Minibinder variants against a methyltransferase domain-containing protein

The target is a methyltransferase domain-containing protein from leotiomyceta.

Target sequence, possibly a single domain: MPTKSPAHVQDSPSLIPTEPLSFNHSPKTHLRRVPNTAPHRTAPNPTMIPANQLIAQVRSNLPPSDLQAFYAQWASTYNTHIVAPQNYVSPTLIAQIACQSLHYPTLRILDAGCGTGLVGVALAESGATYIDGLDFSPAMLAQARLTGCYRNLFVGDLLQTIEVPDGTYDLVTCAGTFTYGHVGPDPALREFSRILVPNGLIIATILEEVWESGGYKAEIEKLEAGGILEVVSVELNDYRKGCDKAHMIVLKKKGSN

Starting binder sequence: MSEEDKAELARLEDRLDRLFAEAEALNAAIRKNGEPMDSPNDKEWNRVRDQRLETLRKIKALL

Predicted starting complex, target first:
Amino acid sequence: MPTKSPAHVQDSPSLIPTEPLSFNHSPKTHLRRVPNTAPHRTAPNPTMIPANQLIAQVRSNLPPSDLQAFYAQWASTYNTHIVAPQNYVSPTLIAQIACQSLHYPTLRILDAGCGTGLVGVALAESGATYIDGLDFSPAMLAQARLTGCYRNLFVGDLLQTIEVPDGTYDLVTCAGTFTYGHVGPDPALREFSRILVPNGLIIATILEEVWESGGYKAEIEKLEAGGILEVVSVELNDYRKGCDKAHMIVLKKKGSN
Amino acid sequence: MSEEDKAELARLEDRLDRLFAEAEALNAAIRKNGEPMDSPNDKEWNRVRDQRLETLRKIKALL
């Protein structure tokens, strides 16, 4: 019986890119690369569009077919409309924690759920030299590419196996992903552990409102009890200053001795 | 935004595009040759990245 190739599943791209495409990636990495022709930041920026007005445009303009075009527009304005008004502090905090690592400039870092690349910018400004990014949205990755901080950018779904060999990275960061949305703690946290070297770190934010109800606390406890991870710290910090809070977690992959 | 700021933004965006193209060429060479971290092309990629970060910082200051 013939087995269907993953290449057959992309005939009707969804509004959310979940395509299991196979491209020219090396045998060591199975993530799909963002095409070199990803759009530049091209939209003329009207002087100011508040974040809630941009969200309303989504609701009124896009139900049928063009979610990728929406994400391209939103990504081009993301840093000017979302970050500045909401005082999003997590990228700076993650970089402050990460740069305390021994030999930080030599770390191989995956920014999982990288969005438009704010964590990558913060890590690079703190001295990181090798940062890969992974996000579900090609439009977000197009903006992340424009930052210039990422070596490689991959389309990927954190509900699935991360198609990266065991022990590829020294550090995984994940900010702004563990919220009300699509992604939960499993398989993401186990997969982060798998792709880390022994004693590698996970630095992540988990929105306060989903910490217990979303199963994150329980999954972290399970992985620690199973000898997979060690909890280094869990601290409640501002997520968006003056608005909401998130747990900043630091987890360490158990060493092999 | 003043007309002077708009002109400076355009110059910075053009510089960012040129630096982006340079970084992509270096990364393509690194992948093609299987080059390790700290190869000459890897070091040059990081130098270009630092220039892109500085350019981005200037753009943010205008916005």

None of these binders has been made or tested, so all structures and binding effects here are computed predictions.

The first design is E24I+N27T, and it is predicted to perform worse than the starting binder, which remains the current lead. In the lead's first helix, E24 forms a salt bridge with target R145, while N27 lies against target R151 and hydrogen bonds to its backbone. The variant cannot be placed reliably on the target. Isoleucine has no charge to offer and threonine has a shorter reach, so either change could be responsible.

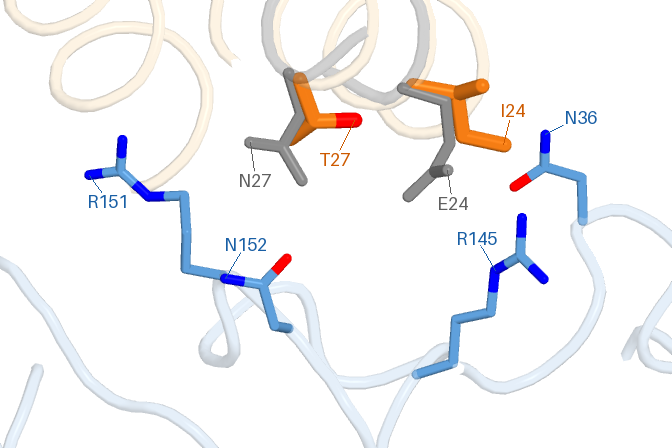
E24I+N27T is overlaid on the earlier pose near target R145, R151 and N152, with old side chains gray, new ones orange and target residues blue. In every panel, a dashed line is a polar contact in that particular model; the text follows the consensus of the predictions, so the two can differ.

Relative to the current lead, R31Y+W45R weakens the predicted association. Binder R31, in helix 1, only grazes target N152, whereas binder W45, in helix 2, rests against target Y150 and R151. No dependable binding geometry emerges for the variant. I suspect W45R, which trades a broad aromatic surface for a positive charge beside a target arginine.

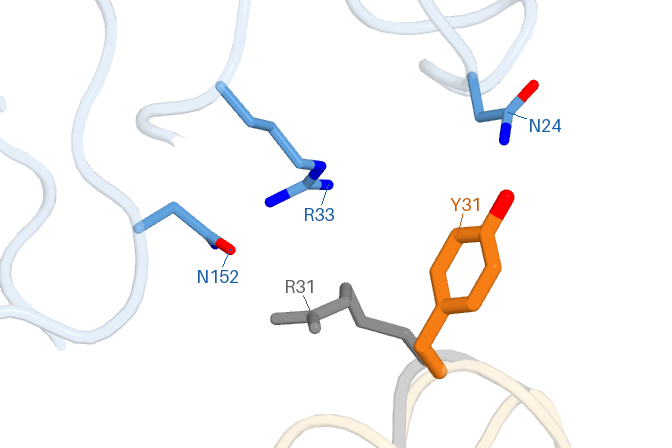
R31Y is shown on the earlier pose with target N24, R33 and N152.

The N46E+L56S variant is expected to do worse than the current lead. Both positions are in binder helix 2, where N46 contacts target T129 and L56 brushes target T147. One change adds a charge and the other removes nonpolar surface, but with the variant's placement uncertain, the contacts do not say which matters.

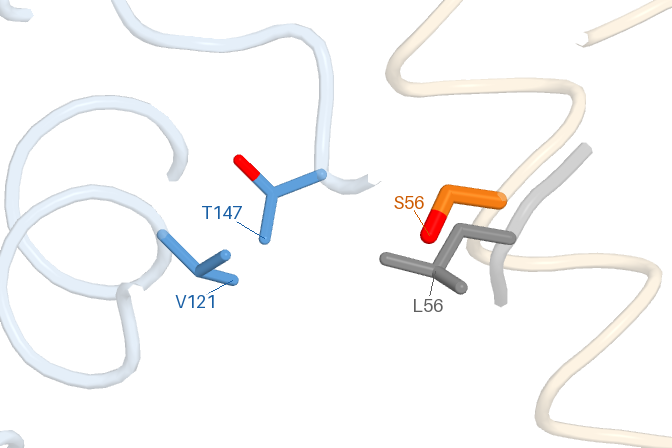
L56S appears beside target V121 and T147.

With F20L+R31A, the binder's modelled hold tightens, and this becomes the current lead. In helix 1, F20 lay against target R145, while L20 meets target L146 instead. A31 gives up the faint touch on target N152. The binder also shifts, bringing its I59 against target Y78. Pairing leucine with leucine plausibly gives a better nonpolar fit, though that cannot be separated from R31A or the shift.

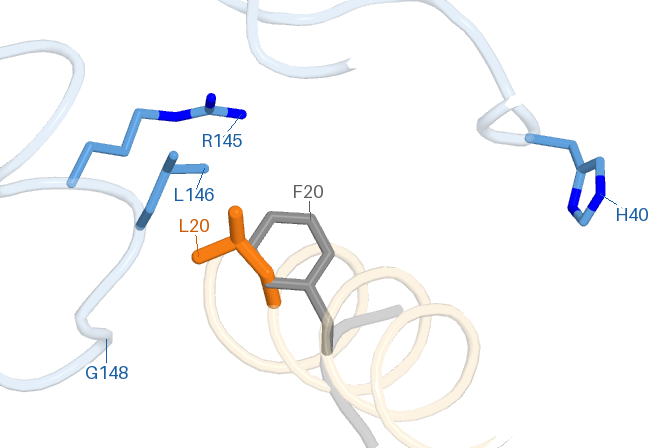
F20L is shown with target R145, L146 and G148.

The E24S+R52L form is predicted to perform far worse than the current lead. Serine cannot keep binder E24's salt bridge to target R145. In helix 2, binder R52 lies over target G148 and hydrogen bonds to the backbone of target L146 and T147, which a leucine side chain cannot do. Losing polar anchors on both helices may be why no clear pose emerges.

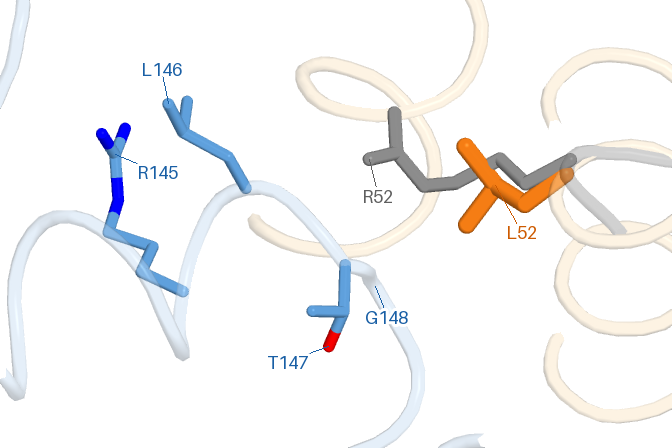
R52L is overlaid on the earlier pose beside target L146, T147 and G148.

Compared with the current lead, E13R+I30M weakens the computed association. Both sites are in binder helix 1, where E13 has no consistent partner and I30 only skims target R151. The variant has no trustworthy placement, and such sparse contacts do not explain the decline.

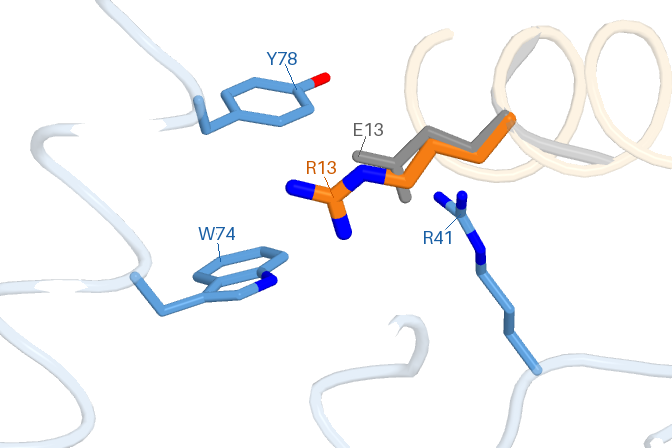
E13R is drawn on the earlier pose with target R41, W74 and Y78.

The D42G+R52M variant fares far worse than the current lead in the prediction. In the lead, helix 2 uses D42 for a salt bridge to target R151 and R52 for hydrogen bonds to the target backbone. The new pose is unresolved, but neither replacement has the chemistry for those jobs. Methionine offers length without arginine's hydrogen bond donors, and glycine may also destabilize the helix.

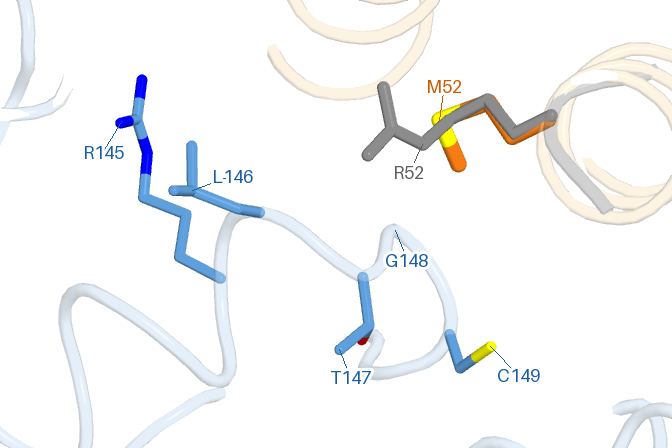
R52M is placed on the earlier pose among target L146, T147, G148 and C149.

With W45E+L53V present, the binder's hold is expected to loosen greatly. In the current lead's second helix, W45 covers target Y150 and R151, and L53 touches target A124. The variant finds no convincing pose. Glutamate could in principle pair with target R151, yet designs with either charge at binder position 45 lose ground, suggesting that the large ring is what counts. The shorter valine may contribute too.

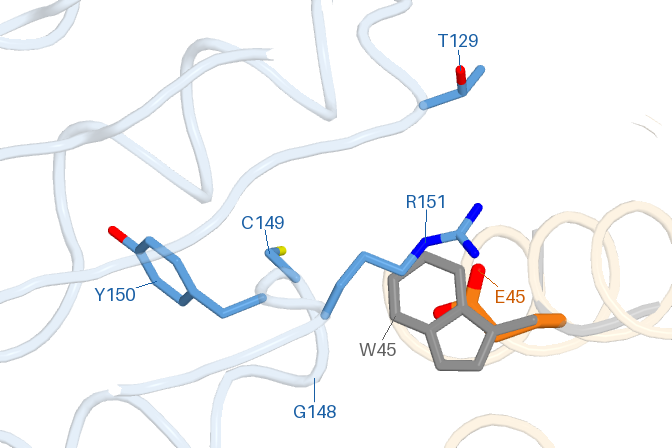
W45E is shown on the earlier pose next to target C149, Y150 and R151.

The L20E+N46Q form is predicted to do much worse than the current lead. Binder L20 sits against target L146, and binder N46 against target T129. The new contacts are uncertain, but a carboxylate is probably a poor neighbor for the target's leucine. Lengthening N46 looks milder, although the earlier design that changed it also declined.

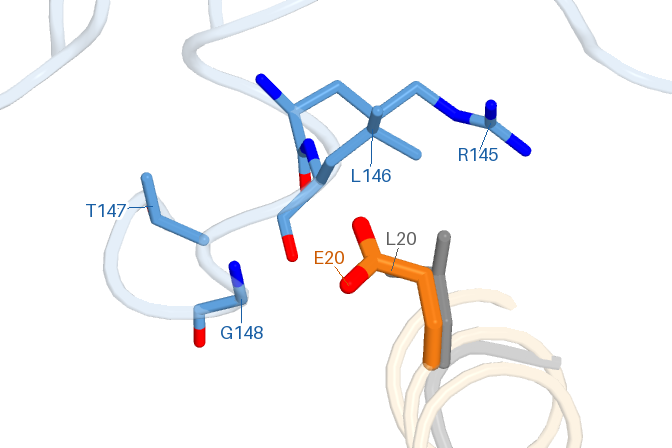
L20E is overlaid on the earlier pose near target R145, L146 and T147.

Relative to the current lead, I30L+L56K sharply weakens the modelled association. Binder I30 makes only glancing contact with target R151, as binder L56 does with target I82 and T147, and the variant cannot be positioned with confidence. Those light contacts hardly account for so large a drop. One possibility is that lysine brings a charge into a spot that prefers a nonpolar group.

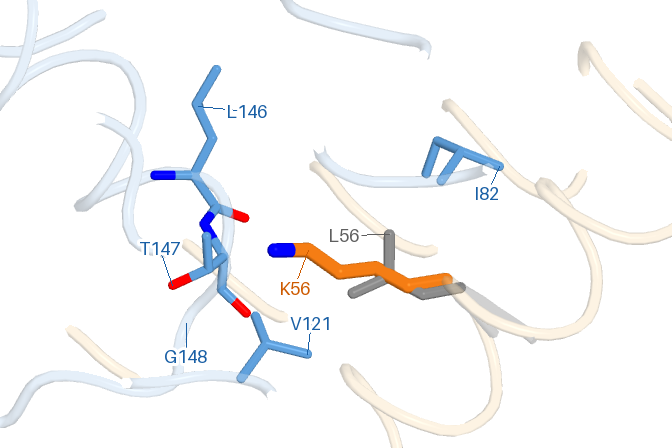
L56K is drawn on the earlier pose with target I82, V121 and T147.

The D42G+R49W variant is computed to perform far worse than the current lead. Glycine again removes the salt bridge to target R151. Binder R49, in helix 2, runs along target A124 and hydrogen bonds to the backbone of target A128, a reach that rigid, bulky tryptophan may not reproduce. No reliable pose is available to check this, and D42G could itself explain much of the loss.

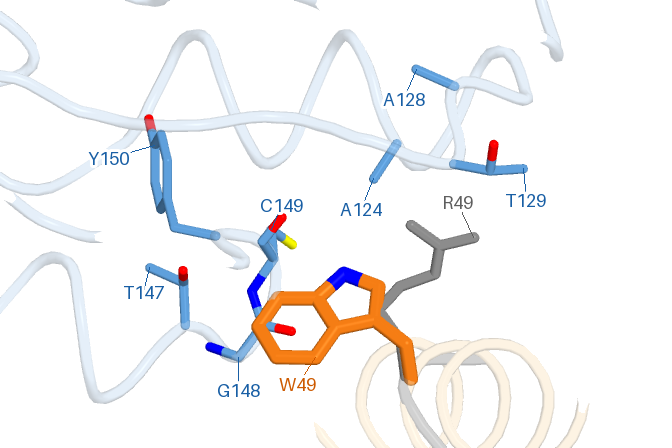
R49W is set on the earlier pose beside target A124, A128 and C149.

Given E13M+A23Q, the predicted hold tightens, and both changes join the current lead. Neither of these helix 1 positions had a stable partner before. Now M13 contacts target Y71, while Q23 lies against target G148 and hydrogen bonds to its backbone. As the pose adjusts, binder R49 gains target C149 and binder I59 leaves target Y78. Both changes could help, since methionine suits an aromatic neighbor and glutamine reaches backbone that alanine cannot.

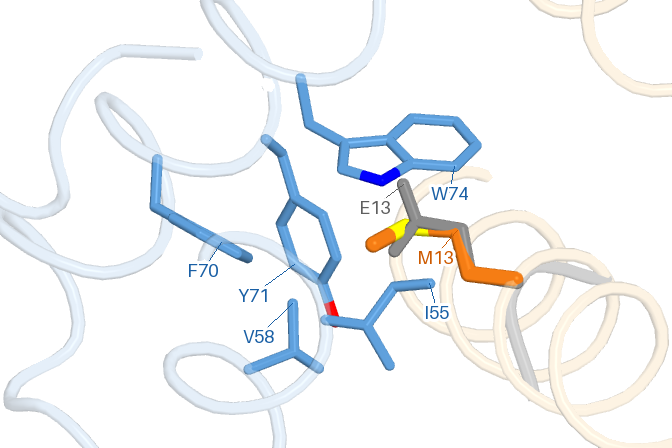
E13M is shown with target F70, Y71 and W74, with the old binder laid onto the new pose.

The A10R+R52G form is expected to perform far worse than the current lead. Binder A10, early in helix 1, just reaches target Y71, while binder R52 hydrogen bonds to the backbone of target L146 and rests on target G148. The variant's pose is unclear. Arginine may crowd position 10, but every design replacing R52 drops steeply, which points toward R52G.

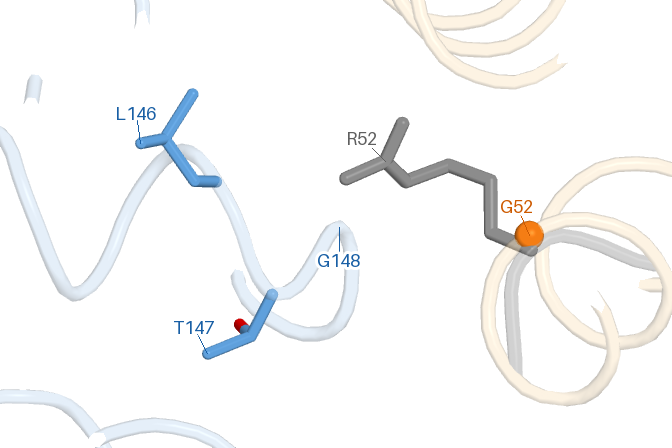
R52G is overlaid on the earlier pose with target L146, T147 and G148.

Compared with the current lead, Q23A+M37P weakens the predicted association. Binder A23 loses the hydrogen bond to target G148. In the loop between the binder's helices, M37 nestled against target T106, R108 and Y130, whereas proline makes no lasting contact. The pose moves, and binder N27 no longer leans on target R151. Either change could be costly, as each removes a working side chain.

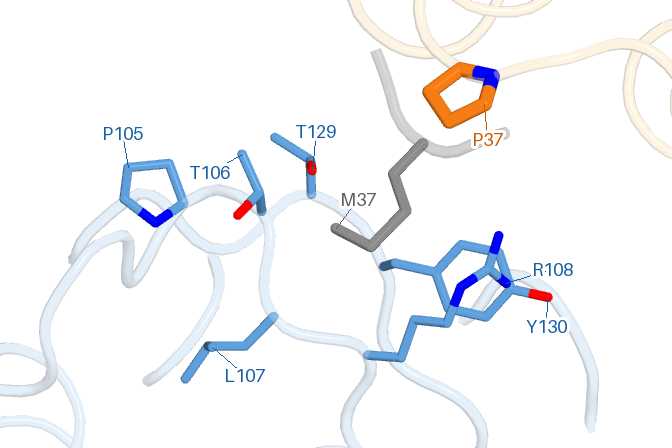
M37P appears with target T106, R108 and Y130.

The M13F+R49K variant is predicted to outperform the current lead and takes its place. Where binder M13 touched target Y71, F13 sits among target F70, W74 and Y78. The pose shifts, and binder D17 now contacts and hydrogen bonds to target W74. Binder K49 keeps arginine's contacts with target A124, C149 and the A128 backbone, so the aromatic fit of F13 is the likelier source of the gain.

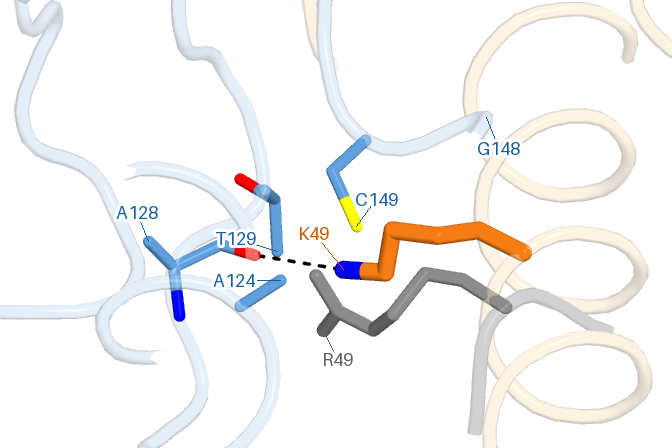
R49K is shown beside target A124, A128 and C149.

With A31R+K49R, the modelled hold tightens again, making this the current lead. Binder A31 had no regular partner, but R31 hydrogen bonds to target N152 and the backbone of target R151. Binder R49 keeps the same partners as lysine. Elsewhere, binder K6 gains target Q57 and V58, binder F13 trades target Y78 for T77, and target W74 loses its contact with binder L16 and its hydrogen bond to binder D17. R31 plausibly drives the gain. It hardly engaged the target in the starting pose, which may be why it was dispensable then.

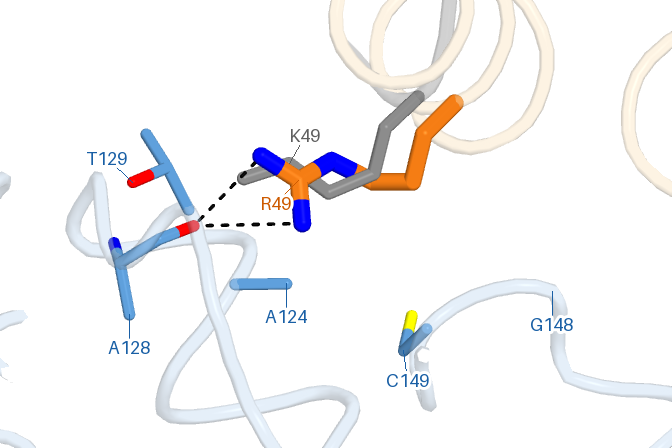
K49R is shown with target A124, A128 and C149.

That design is the best overall and is predicted to bind far better than the start. Positions 31 and 49 are back to arginine, so its net changes are E13F+F20L+A23Q.

Final binder sequence: MSEEDKAELARLFDRLDRLLAEQEALNAAIRKNGEPMDSPNDKEWNRVRDQRLETLRKIKALL

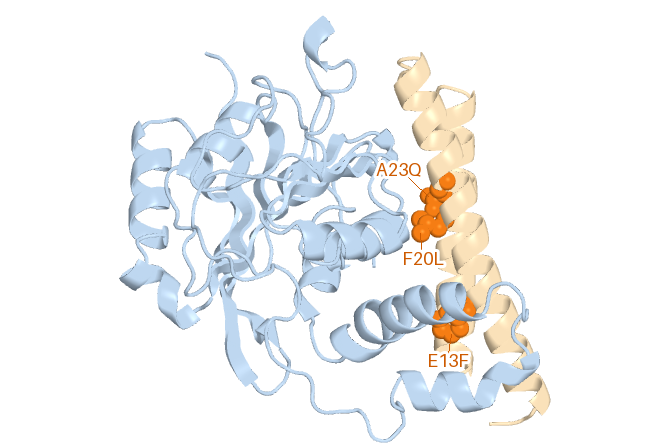
The whole final complex has the target in pale blue and the binder in pale orange, with side chains that differ from the start as orange spheres.

So what does this target want? Changes always came in pairs, so preferences at single positions are inferences. The predictions chiefly favor a binder that engages the target stretch from R145 to N152. That means acidic side chains at binder positions 24 and 42 for target R145 and R151, leucine at binder 20 for target L146, and tryptophan at binder 45 across target C149, Y150 and R151. The exposed backbone of this stretch suits hydrogen bond donors with enough reach, supplied by binder Q23, N27, R31 and especially R52.

Around that center, the predictions favor an aromatic residue at binder 13 near target W74, methionine at binder 37 against target R108 and Y130, and arginine or lysine at binder 49 for the target A128 backbone. They also favor keeping binder N46 beside target T129, and the leucines at binder 53 and 56 against target A124 and I82, respectively. They disfavor replacing binder R52, removing either salt bridge, putting a charge at binder 20, 45 or 56, and using proline at 37 or tryptophan at 49.